# Shaping an antibody Fv against a DUF7210 domain protein

The target is a DUF7210 domain-containing protein from Gammaproteobacteria, possibly just one domain of it: MSIPKKPVPATVEVTLLKEHTHNGQKLQKDAKIKVTASQRKFLIDREIIAANSPEPAKATTTKAKG

The starting Fv: VH: QVQLQESGPGLVKPSETLSLTCTVSGGSIKPGSYEYGWIRQPPGKGLEWIGSIFDEAFTSYNPSLKSRVTISVDTSKNQFSLKMNSMTAADTAVYYCARTQPHKPGNKKTPASEFFQYWGQGTLVTVSS VL: QSALTQPPSVSGAPGQRVAISCTGSSANEGRWRAAHWYQQLPRTAPKLLIYGANFRPSGVPDRFSGSQSGTSASLVITGLQPEDEADYFCQSEDRSNNDGVFGTGTKVTVL

Structure prediction before any mutation:
Amino acid sequence: MSIPKKPVPATVEVTLLKEHTHNGQKLQKDAKIKVTASQRKFLIDREIIAANSPEPAKATTTKAKG
Amino acid sequence: QVQLQESGPGLVKPSETLSLTCTVSGGSIKPGSYEYGWIRQPPGKGLEWIGSIFDEAFTSYNPSLKSRVTISVDTSKNQFSLKMNSMTAADTAVYYCARTQPHKPGNKKTPASEFFQYWGQGTLVTVSS
Amino acid sequence: QSALTQPPSVSGAPGQRVAISCTGSSANEGRWRAAHWYQQLPRTAPKLLIYGANFRPSGVPDRFSGSQSGTSASLVITGLQPEDEADYFCQSEDRSNNDGVFGTGTKVTVL
Repeated sequence: MSIPKKPVPATVEVTLLKEHTHNGQKLQKDAKIKVTASQRKFLIDREIIAANSPEPAKATTTKAKG
Repeated sequence: QVQLQESGPGLVKPSETLSLTCTVSGGSIKPGSYEYGWIRQPPGKGLEWIGSIFDEAFTSYNPSLKSRVTISVDTSKNQFSLKMNSMTAADTAVYYCARTQPHKPGNKKTPASEFFQYWGQGTLVTVSS
Repeated sequence: QSALTQPPSVSGAPGQRVAISCTGSSANEGRWRAAHWYQQLPRTAPKLLIYGANFRPSGVPDRFSGSQSGTSASLVITGLQPEDEADYFCQSEDRSNNDGVFGTGTKVTVL
């Protein structure tokens, strides 16, 4: 019996509109970071990236379960 | 129903590090779905947001505290934690853990913001010799 | 320094109306996001009362209402009851730096 592995979420590169701390590092406007779909939404809601920022490629498992 | 419970020492000596843990029950911690936060209240005073964690990459801290605060998540234990270094008497407070609500209604004039729907009971931390 | 200022106290007799203001330190320009309100009974945790300026969670009586305009938000309690005697805190984010901020708090006294 094999143990299923968690899928790695797809990411996309986005550009910051303002300073933001990512992985404990403070980044400035115009910095580029790679984000998952949920992180993208988080940043859009806070106006840290543009609402039309690129979306990650769609995968068969877009949510982690459990 | 989701419930949160703080645990940790009630007494901390000056200059030492406070470590608190919030255990989530009635649901799972879901990094990337909710924010998990710490709020404190000195006796007889108001509420102060300490910080919040969305996932391991996205953590926000109160600027006045961020040099000495770390928030982390342990999904295998269904817990999130607060560490606060260099405690002083001014840090004596009730410490609450809390979780945001996933829906954030707003309108055109007042954009949405985070709010805490679920709160722990709070734990008093006294900083004293 | 972002701040949300509330009156330290308000009072009213049972059945009356009270209003609590929550005013941002920065003048007008839409710098504050939607405000939320919490009720804190003595020696208990805060409880969400109003979110998104004017929405009530399930279980909150409709005598509690909220509104927001400009740099100011308001919580209104109509038909004041003895059990409404508590501390009330507003909370929002400063849009310019996304800091979460709690208001200074208001004690409501029922006479």

Binder residues always carry VH or VL and are numbered sequentially along each chain; unprefixed residues belong to the target. The site combines a strand around H20–H22, a helix spanning S38–R46, and neighboring loop residues including K18, E47 and I48. Initially, CDR-H2 lies against strand and helix, while charged residues from both chains meet R46 and E47.

All structures are computed, and binding changes reflect a model's assessment of each interface, not measurements. Each variant is built on and compared with the baseline, the best design so far.

## Variant 1

In CDR-H2, VH E56 grazes N23 and VH S60 has no stable contact. Can VH E56V with VH S60F be regarded as beneficial for target engagement?

Prediction: Yes, it is beneficial, and becomes the baseline. VH V56 makes no lasting contact, but VH F60 packs against H20, F42, R46 and I48, and VH T59 gains a backbone hydrogen bond with T21. Filling this partly hydrophobic patch plausibly helps, though neither substitution is tested alone.

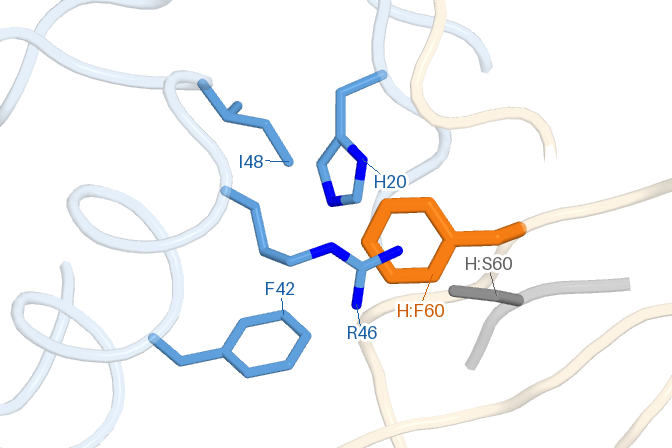
VH S60F beside H20, F42, R46 and I48, with the old side chain gray, the new one orange and target residues blue. Dashes in these pictures mark polar contacts in a single prediction; the text follows the consensus of the predictions, so the two can differ.

## Variant 2

VH G32 in CDR-H1 brushes S38; VH F58 in CDR-H2 packs against H20, H22, Q39 and L43. Predict the direction in which VH G32N with VH F58Y shifts affinity.

Prediction: Downward; affinity likely drops. Both positions keep their contacts, while VL N98 loses its packing with I48. The tyrosine hydroxyl may fit poorly, but the contacts offer no clear explanation.

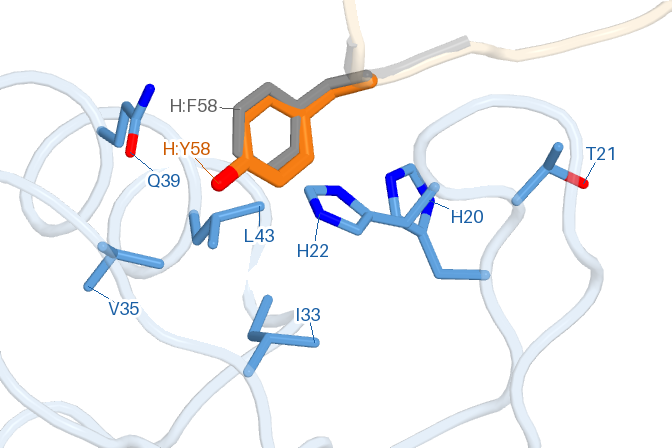
VH F58Y among H20, H22, Q39 and L43.

## Variant 3

VH F58 sits between strand and helix, and VH E114 in CDR-H3 lightly touches F42 and R46. Quick sanity check on VH F58Y with VH E114D: gain, loss, or wash?

Prediction: A large loss. VH Y58 packs as before, VH D114 has no stable contact, and VL E93 stops packing against R46. The shorter acid may add to any cost of tyrosine.

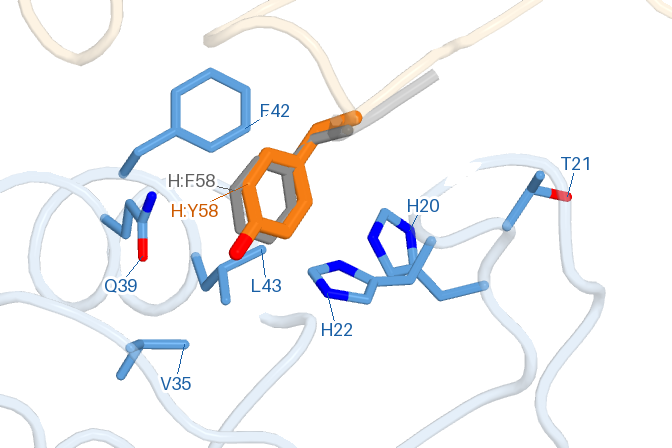
VH F58Y near H20, H22, F42 and L43.

## Variant 4

VL E29 in CDR-L1 has no lasting target contact, whereas VH F58 rests on H20, H22, Q39 and L43. Is VH F58Y with VL E29V beneficial?

Prediction: No, it is detrimental. VH Y58 adds F42 packing and a hydrogen bond to Q39, and VL V29 remains uninvolved. Light-chain packing against R46 and I48 is lost, perhaps outweighing those additions.

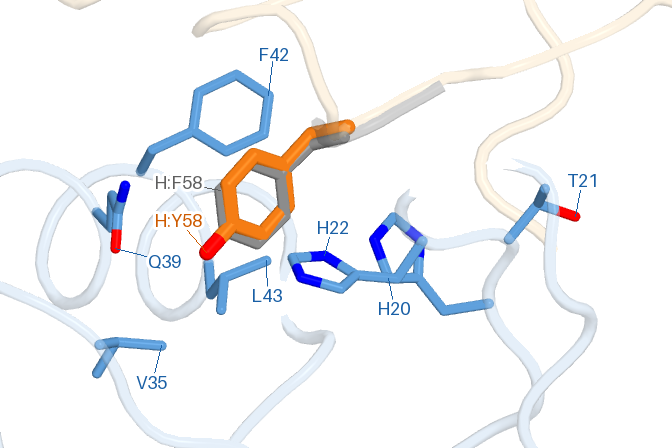
VH F58Y with H22, Q39, F42 and L43.

## Variant 5

VL R95 in CDR-L3 forms a salt bridge with E47 and hydrogen-bonds through its backbone to K18. Which way does affinity shift with VL R95S and, at the strand–helix contact, VH F58I?

Prediction: Downward; affinity likely drops. VL S95 only grazes its former partners. VH I58 reaches F42 but loses H22, and the backbone bond between VH T59 and T21 disappears. A looser hold on the strand may be responsible.

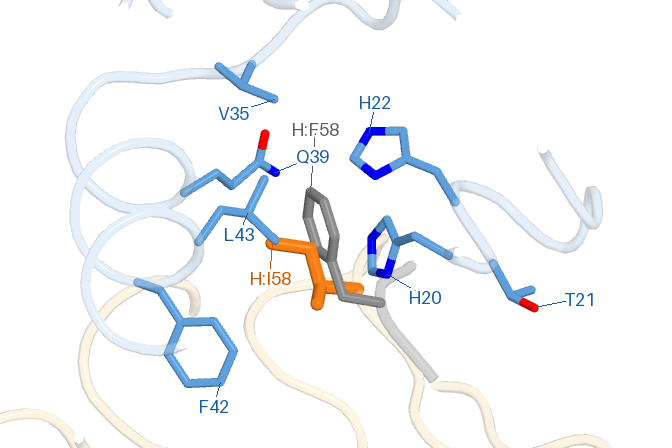
VH F58I near H20, H22, Q39 and L43.

## Variant 6

In CDR-L3, VL E93 packs against R46 and forms a salt bridge with it, while VL R95 engages E47 and K18. VL E93L with VL R95A: gain, loss, or wash?

Prediction: Gain, giving a new baseline. Both salt bridges go, but VL L93 still packs against R46; VL A95 makes only glancing contacts. In CDR-H3, VH H103 gains packing with F42, and VH P105 with K41 and D45. Exposed salt bridges can be worth little, and the closer helix fit may more than compensate.

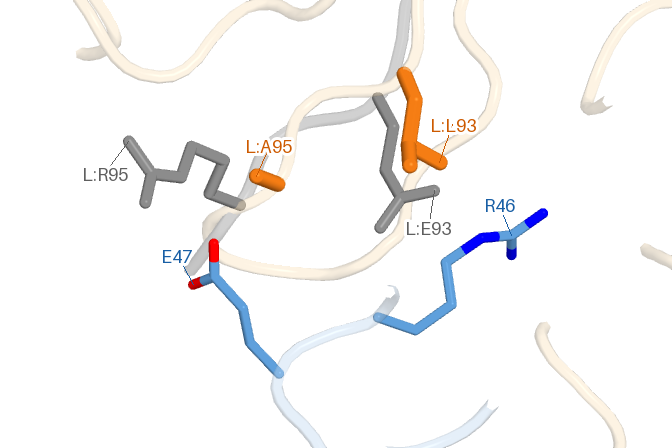
VL E93L and VL R95A beside R46 and E47.

## Variant 7

VH F58 now also touches V35, and VL R31 in CDR-L1 forms a salt bridge with E47. Can VH F58Y with VL R31A be regarded as beneficial?

Prediction: No, it is strongly detrimental. VH Y58 hydrogen-bonds to H22 and Q39, but VL A31 loses contact, as does VH P105, and the T21 backbone bond breaks. Leaving E47 without its positive partner plausibly contributes.

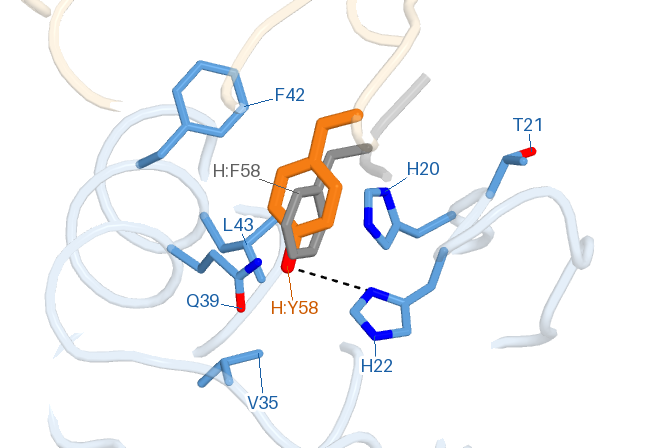
VH F58Y among H20, H22, V35 and Q39.

## Variant 8

VH D55 in CDR-H2 packs against and hydrogen-bonds to Q39; VH H103 in CDR-H3 rests on F42 and D45. Predict how VH D55I with VH H103Y shifts affinity.

Prediction: Downward; affinity likely drops sharply. VH Y103 keeps F42 and hydrogen-bonds to D45, though VH P105 leaves D45. VH I55 scarcely reaches Q39, and its inability to accept a side-chain hydrogen bond is a likely cost.

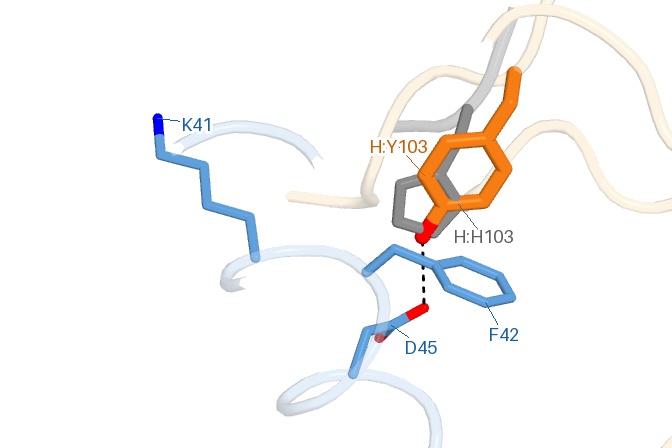
VH H103Y beside K41, F42 and D45.

## Variant 9

In CDR-H2, VH F54 packs against F42, and VH F60 against H20, F42 and I48. Quick check on VH F54V with VH F60L: gain, loss, or wash?

Prediction: A large loss. The complex can no longer be modelled reliably, so new contacts are unknown. Removing both rings around F42 may leave too little packing.

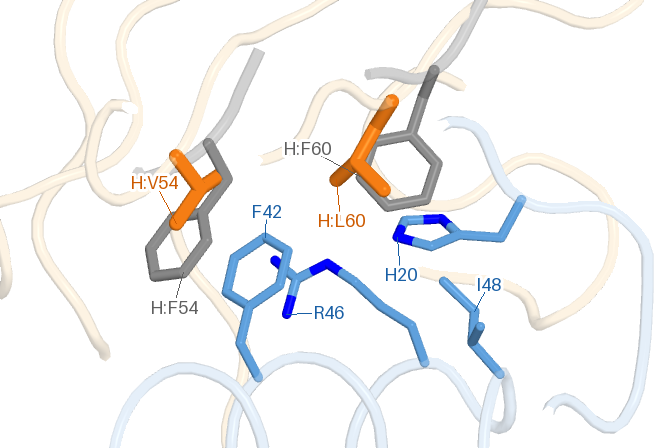
VH F54V and VH F60L with H20, F42, R46 and I48.

## Variant 10

VH T59 in CDR-H2 bonds to the T21 backbone, and VH P105 in CDR-H3 packs against K41 and D45. Does VH T59I with VH P105D benefit engagement?

Prediction: No, it is highly detrimental. VH I59 only skims H20 and T21, VH D105 disengages, and VH H103 leaves F42 and D45. Losing threonine's hydroxyl may weaken strand pairing, while replacing rigid proline may loosen CDR-H3.

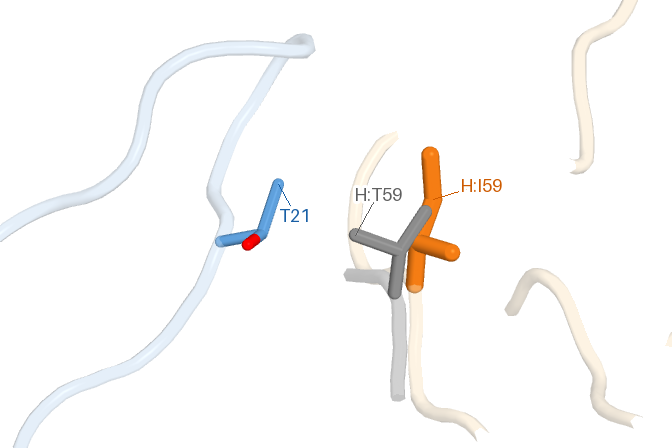
VH T59I beside T21.

## Variant 11

VH F58 packs against H20, H22, V35, Q39 and L43; VL A95 grazes K18 and E47. In which direction does VH F58Q with VL A95V move affinity?

Prediction: Upward; affinity likely rises, and this becomes the baseline. VH Q58 hydrogen-bonds to both histidines and retains L43, VL V95 packs against R46 and E47, and VH F60 regains R46. A flexible amide seems to suit the histidines, and valine may fill space alanine leaves empty; their shares cannot be separated.

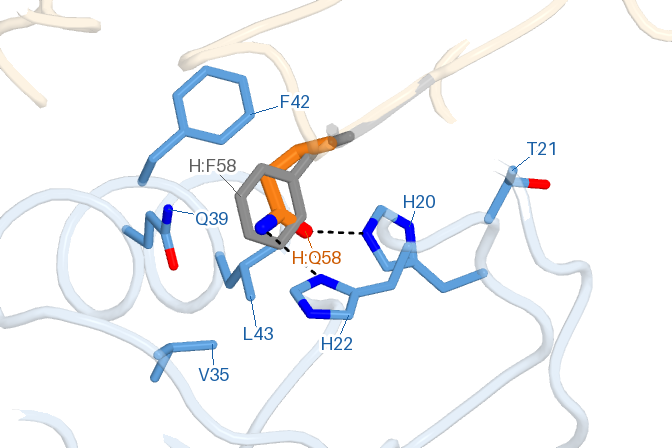
VH F58Q near H20, H22 and L43.

## Variant 12

VH D55 hydrogen-bonds to Q39, and VH P105 lies against K41 and D45. VH D55T with VH P105R: gain, loss, or wash?

Prediction: A large loss. VH T55 hardly touches Q39, VH R105 finds no stable partner, and VH H103 loses F42 and D45. Both positions have now fared badly twice, suggesting that aspartate's carboxylate and proline's shape matter, although neither is tested alone.

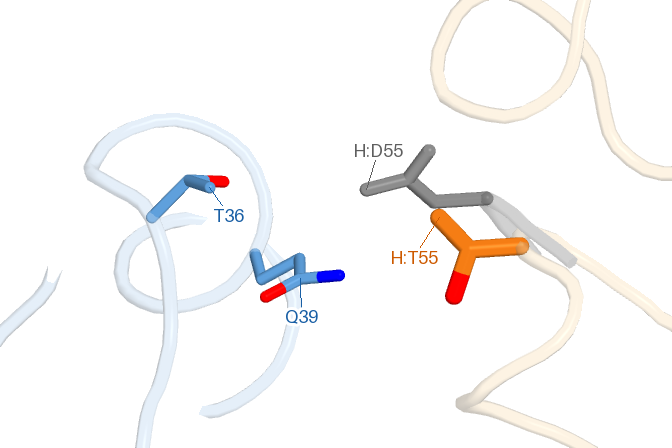
VH D55T beside T36 and Q39.

## Variant 13

In CDR-H3, VH P102 makes no lasting contact, and VH E114 sits near the like-charged D45. Can VH P102L with VH E114D be considered beneficial?

Prediction: No, it is detrimental. VH L102 stays uninvolved and VH D114 brushes R46. VH H103 loses F42 and D45, and VH P105 loses K41, so a change in loop shape may outweigh any relief of repulsion.

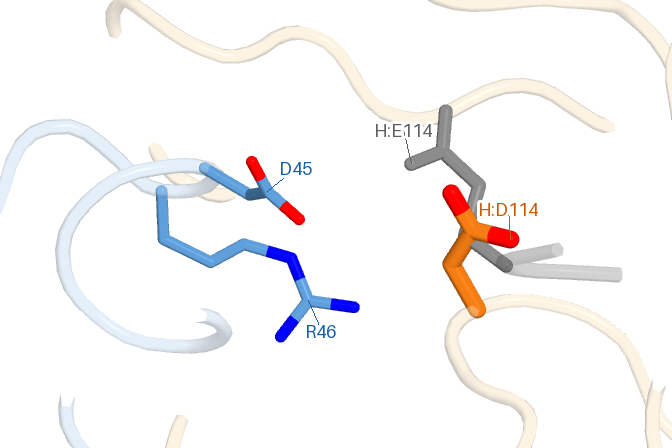
VH E114D near D45 and R46.

## Variant 14

In CDR-L1, VL R31 pairs with E47. VL R33, close to the like-charged R46, forms a salt bridge with D45 and hydrogen-bonds to its backbone. Predict how VL R31S with VL R33A shifts affinity.

Prediction: Downward; affinity likely falls steeply. Neither replacement holds a contact, and VH H103 also leaves D45. The two acids probably need long, positive partners.

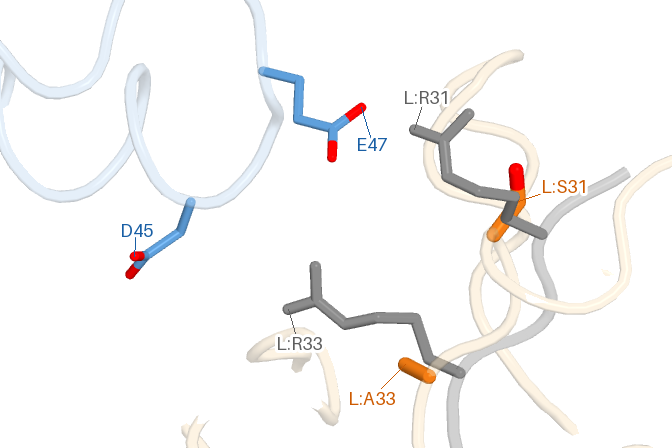
VL R31S and VL R33A with D45 and E47.

## Variant 15

VH F60 packs against H20, F42, R46 and I48, while VL S96 in CDR-L3 grazes K18. Sanity check on VH F60T with VL S96E: gain, loss, or wash?

Prediction: Wash; the baseline stays. VH T60 keeps only faint contacts, and CDR-H3 packing thins. However, VL E96 hydrogen-bonds through its backbone to K18, and VH A57, VH Q58 and VH Y61 gain packing with N23, Q39 and T21, respectively. These gains may offset the missing ring.

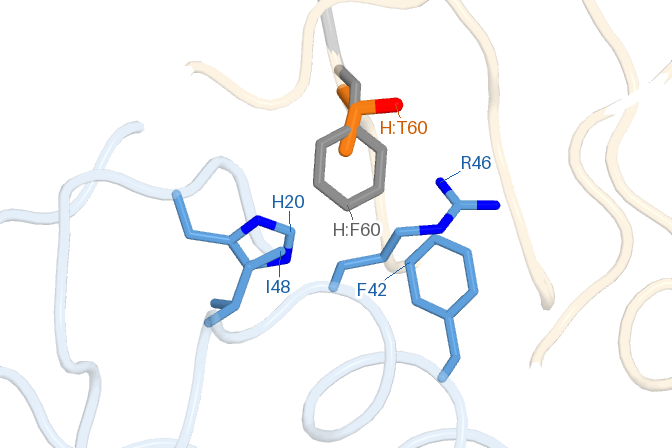
VH F60T among H20, F42, R46 and I48.

## Variant 16

VH F60 fills the patch between H20 and I48, and VL R31 pairs with E47. Is VH F60Y with VL R31S beneficial for engagement?

Prediction: No, it is strongly detrimental. VH Y60 keeps F42 and R46, hydrogen-bonding to the latter, but loses H20 and I48. VL S31 makes no stable contact. The hydroxyl may displace the ring, and the E47 salt bridge is probably missed again.

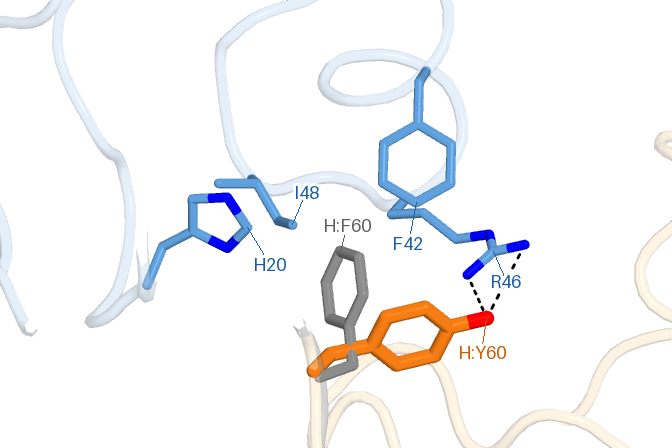
VH F60Y near H20, F42, R46 and I48.

## Variant 17

VH E35 in CDR-H1 forms a salt bridge with R46, which VH F60 packs against along with H20, F42 and I48. Which way does VH E35F with VH F60L shift affinity?

Prediction: Downward; affinity likely drops. VH F35 packs against F42, and VH E114 takes over pairing with R46. VH L60 retains only F42 and R46, and CDR-H3 loses helix contacts, which the added ring apparently cannot replace.

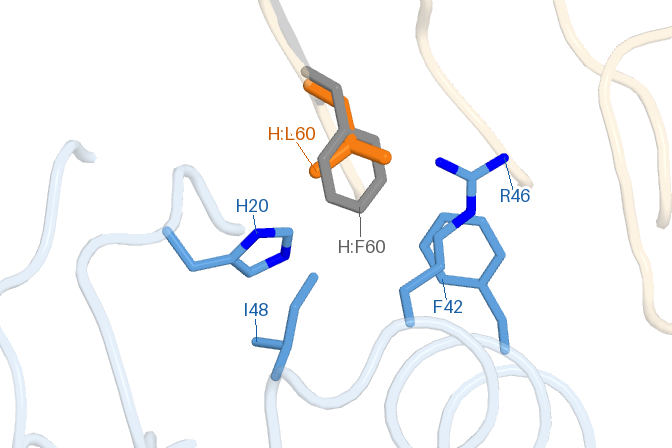
VH F60L beside H20, F42, R46 and I48.

## Variant 18

VL N98 in CDR-L3 hydrogen-bonds to the R46 backbone, and VH F60 spans H20, F42, R46 and I48. VH F60Y with VL N98F: gain, loss, or wash?

Prediction: A large loss. VL F98 packs against K18 and I48 but gives up the hydrogen bond, while VH Y60 keeps only F42. Two enlarged side chains may crowd the space around I48.

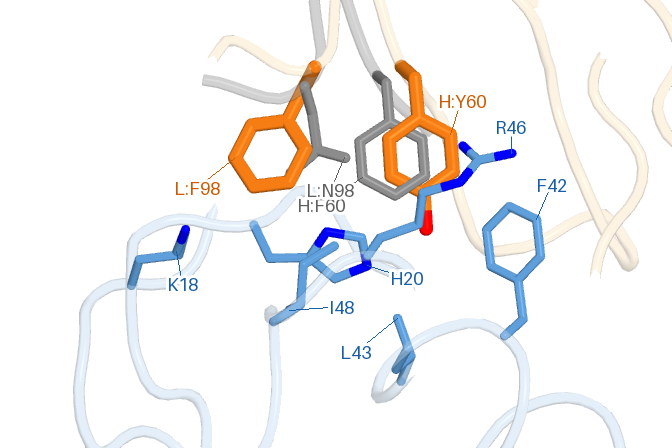
VH F60Y and VL N98F with K18, F42, R46 and I48.

## What this target wants

The best design is variant 11, carrying VH E56V, VH F58Q, VH S60F, VL E93L and VL R95V relative to the start. It has a confidently modelled interface and is predicted to bind far better than the starting Fv.

Its sequence: VH: QVQLQESGPGLVKPSETLSLTCTVSGGSIKPGSYEYGWIRQPPGKGLEWIGSIFDVAQTFYNPSLKSRVTISVDTSKNQFSLKMNSMTAADTAVYYCARTQPHKPGNKKTPASEFFQYWGQGTLVTVSS VL: QSALTQPPSVSGAPGQRVAISCTGSSANEGRWRAAHWYQQLPRTAPKLLIYGANFRPSGVPDRFSGSQSGTSASLVITGLQPEDEADYFCQSLDVSNNDGVFGTGTKVTVL

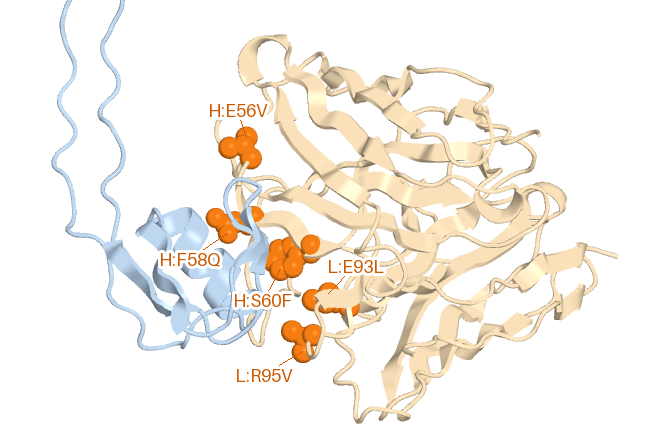
The final complex, with the target pale blue, the binder pale orange and side chains that differ from the start as orange spheres.

Because substitutions come in pairs, lessons about single positions are inferences. Along the strand, the predictions favor VH Q58 hydrogen-bonding to H20 and H22, with VH T59 pairing with T21. On the helix, they favor the carboxylate of VH D55 at Q39, rings at VH F54 and VH F60 around F42, and VH H103 and VH P105 against K41 and D45. The VH F60 ring may be dispensable when other contacts compensate.

Around the helix end, they favor mixed chemistry: aliphatic VL L93 and VL V95 for packing, VH E35 and VL N98 as polar partners for R46, and VL R31 and VL R33 facing E47 and D45.

They disfavor tyrosine in place of VH F58 or VH F60, shortening VH E114, and replacing VH D55, the CDR-H3 prolines or the CDR-L1 arginines. A new hydrogen bond or ring contact seldom pays in these models when it loosens the neighboring loops.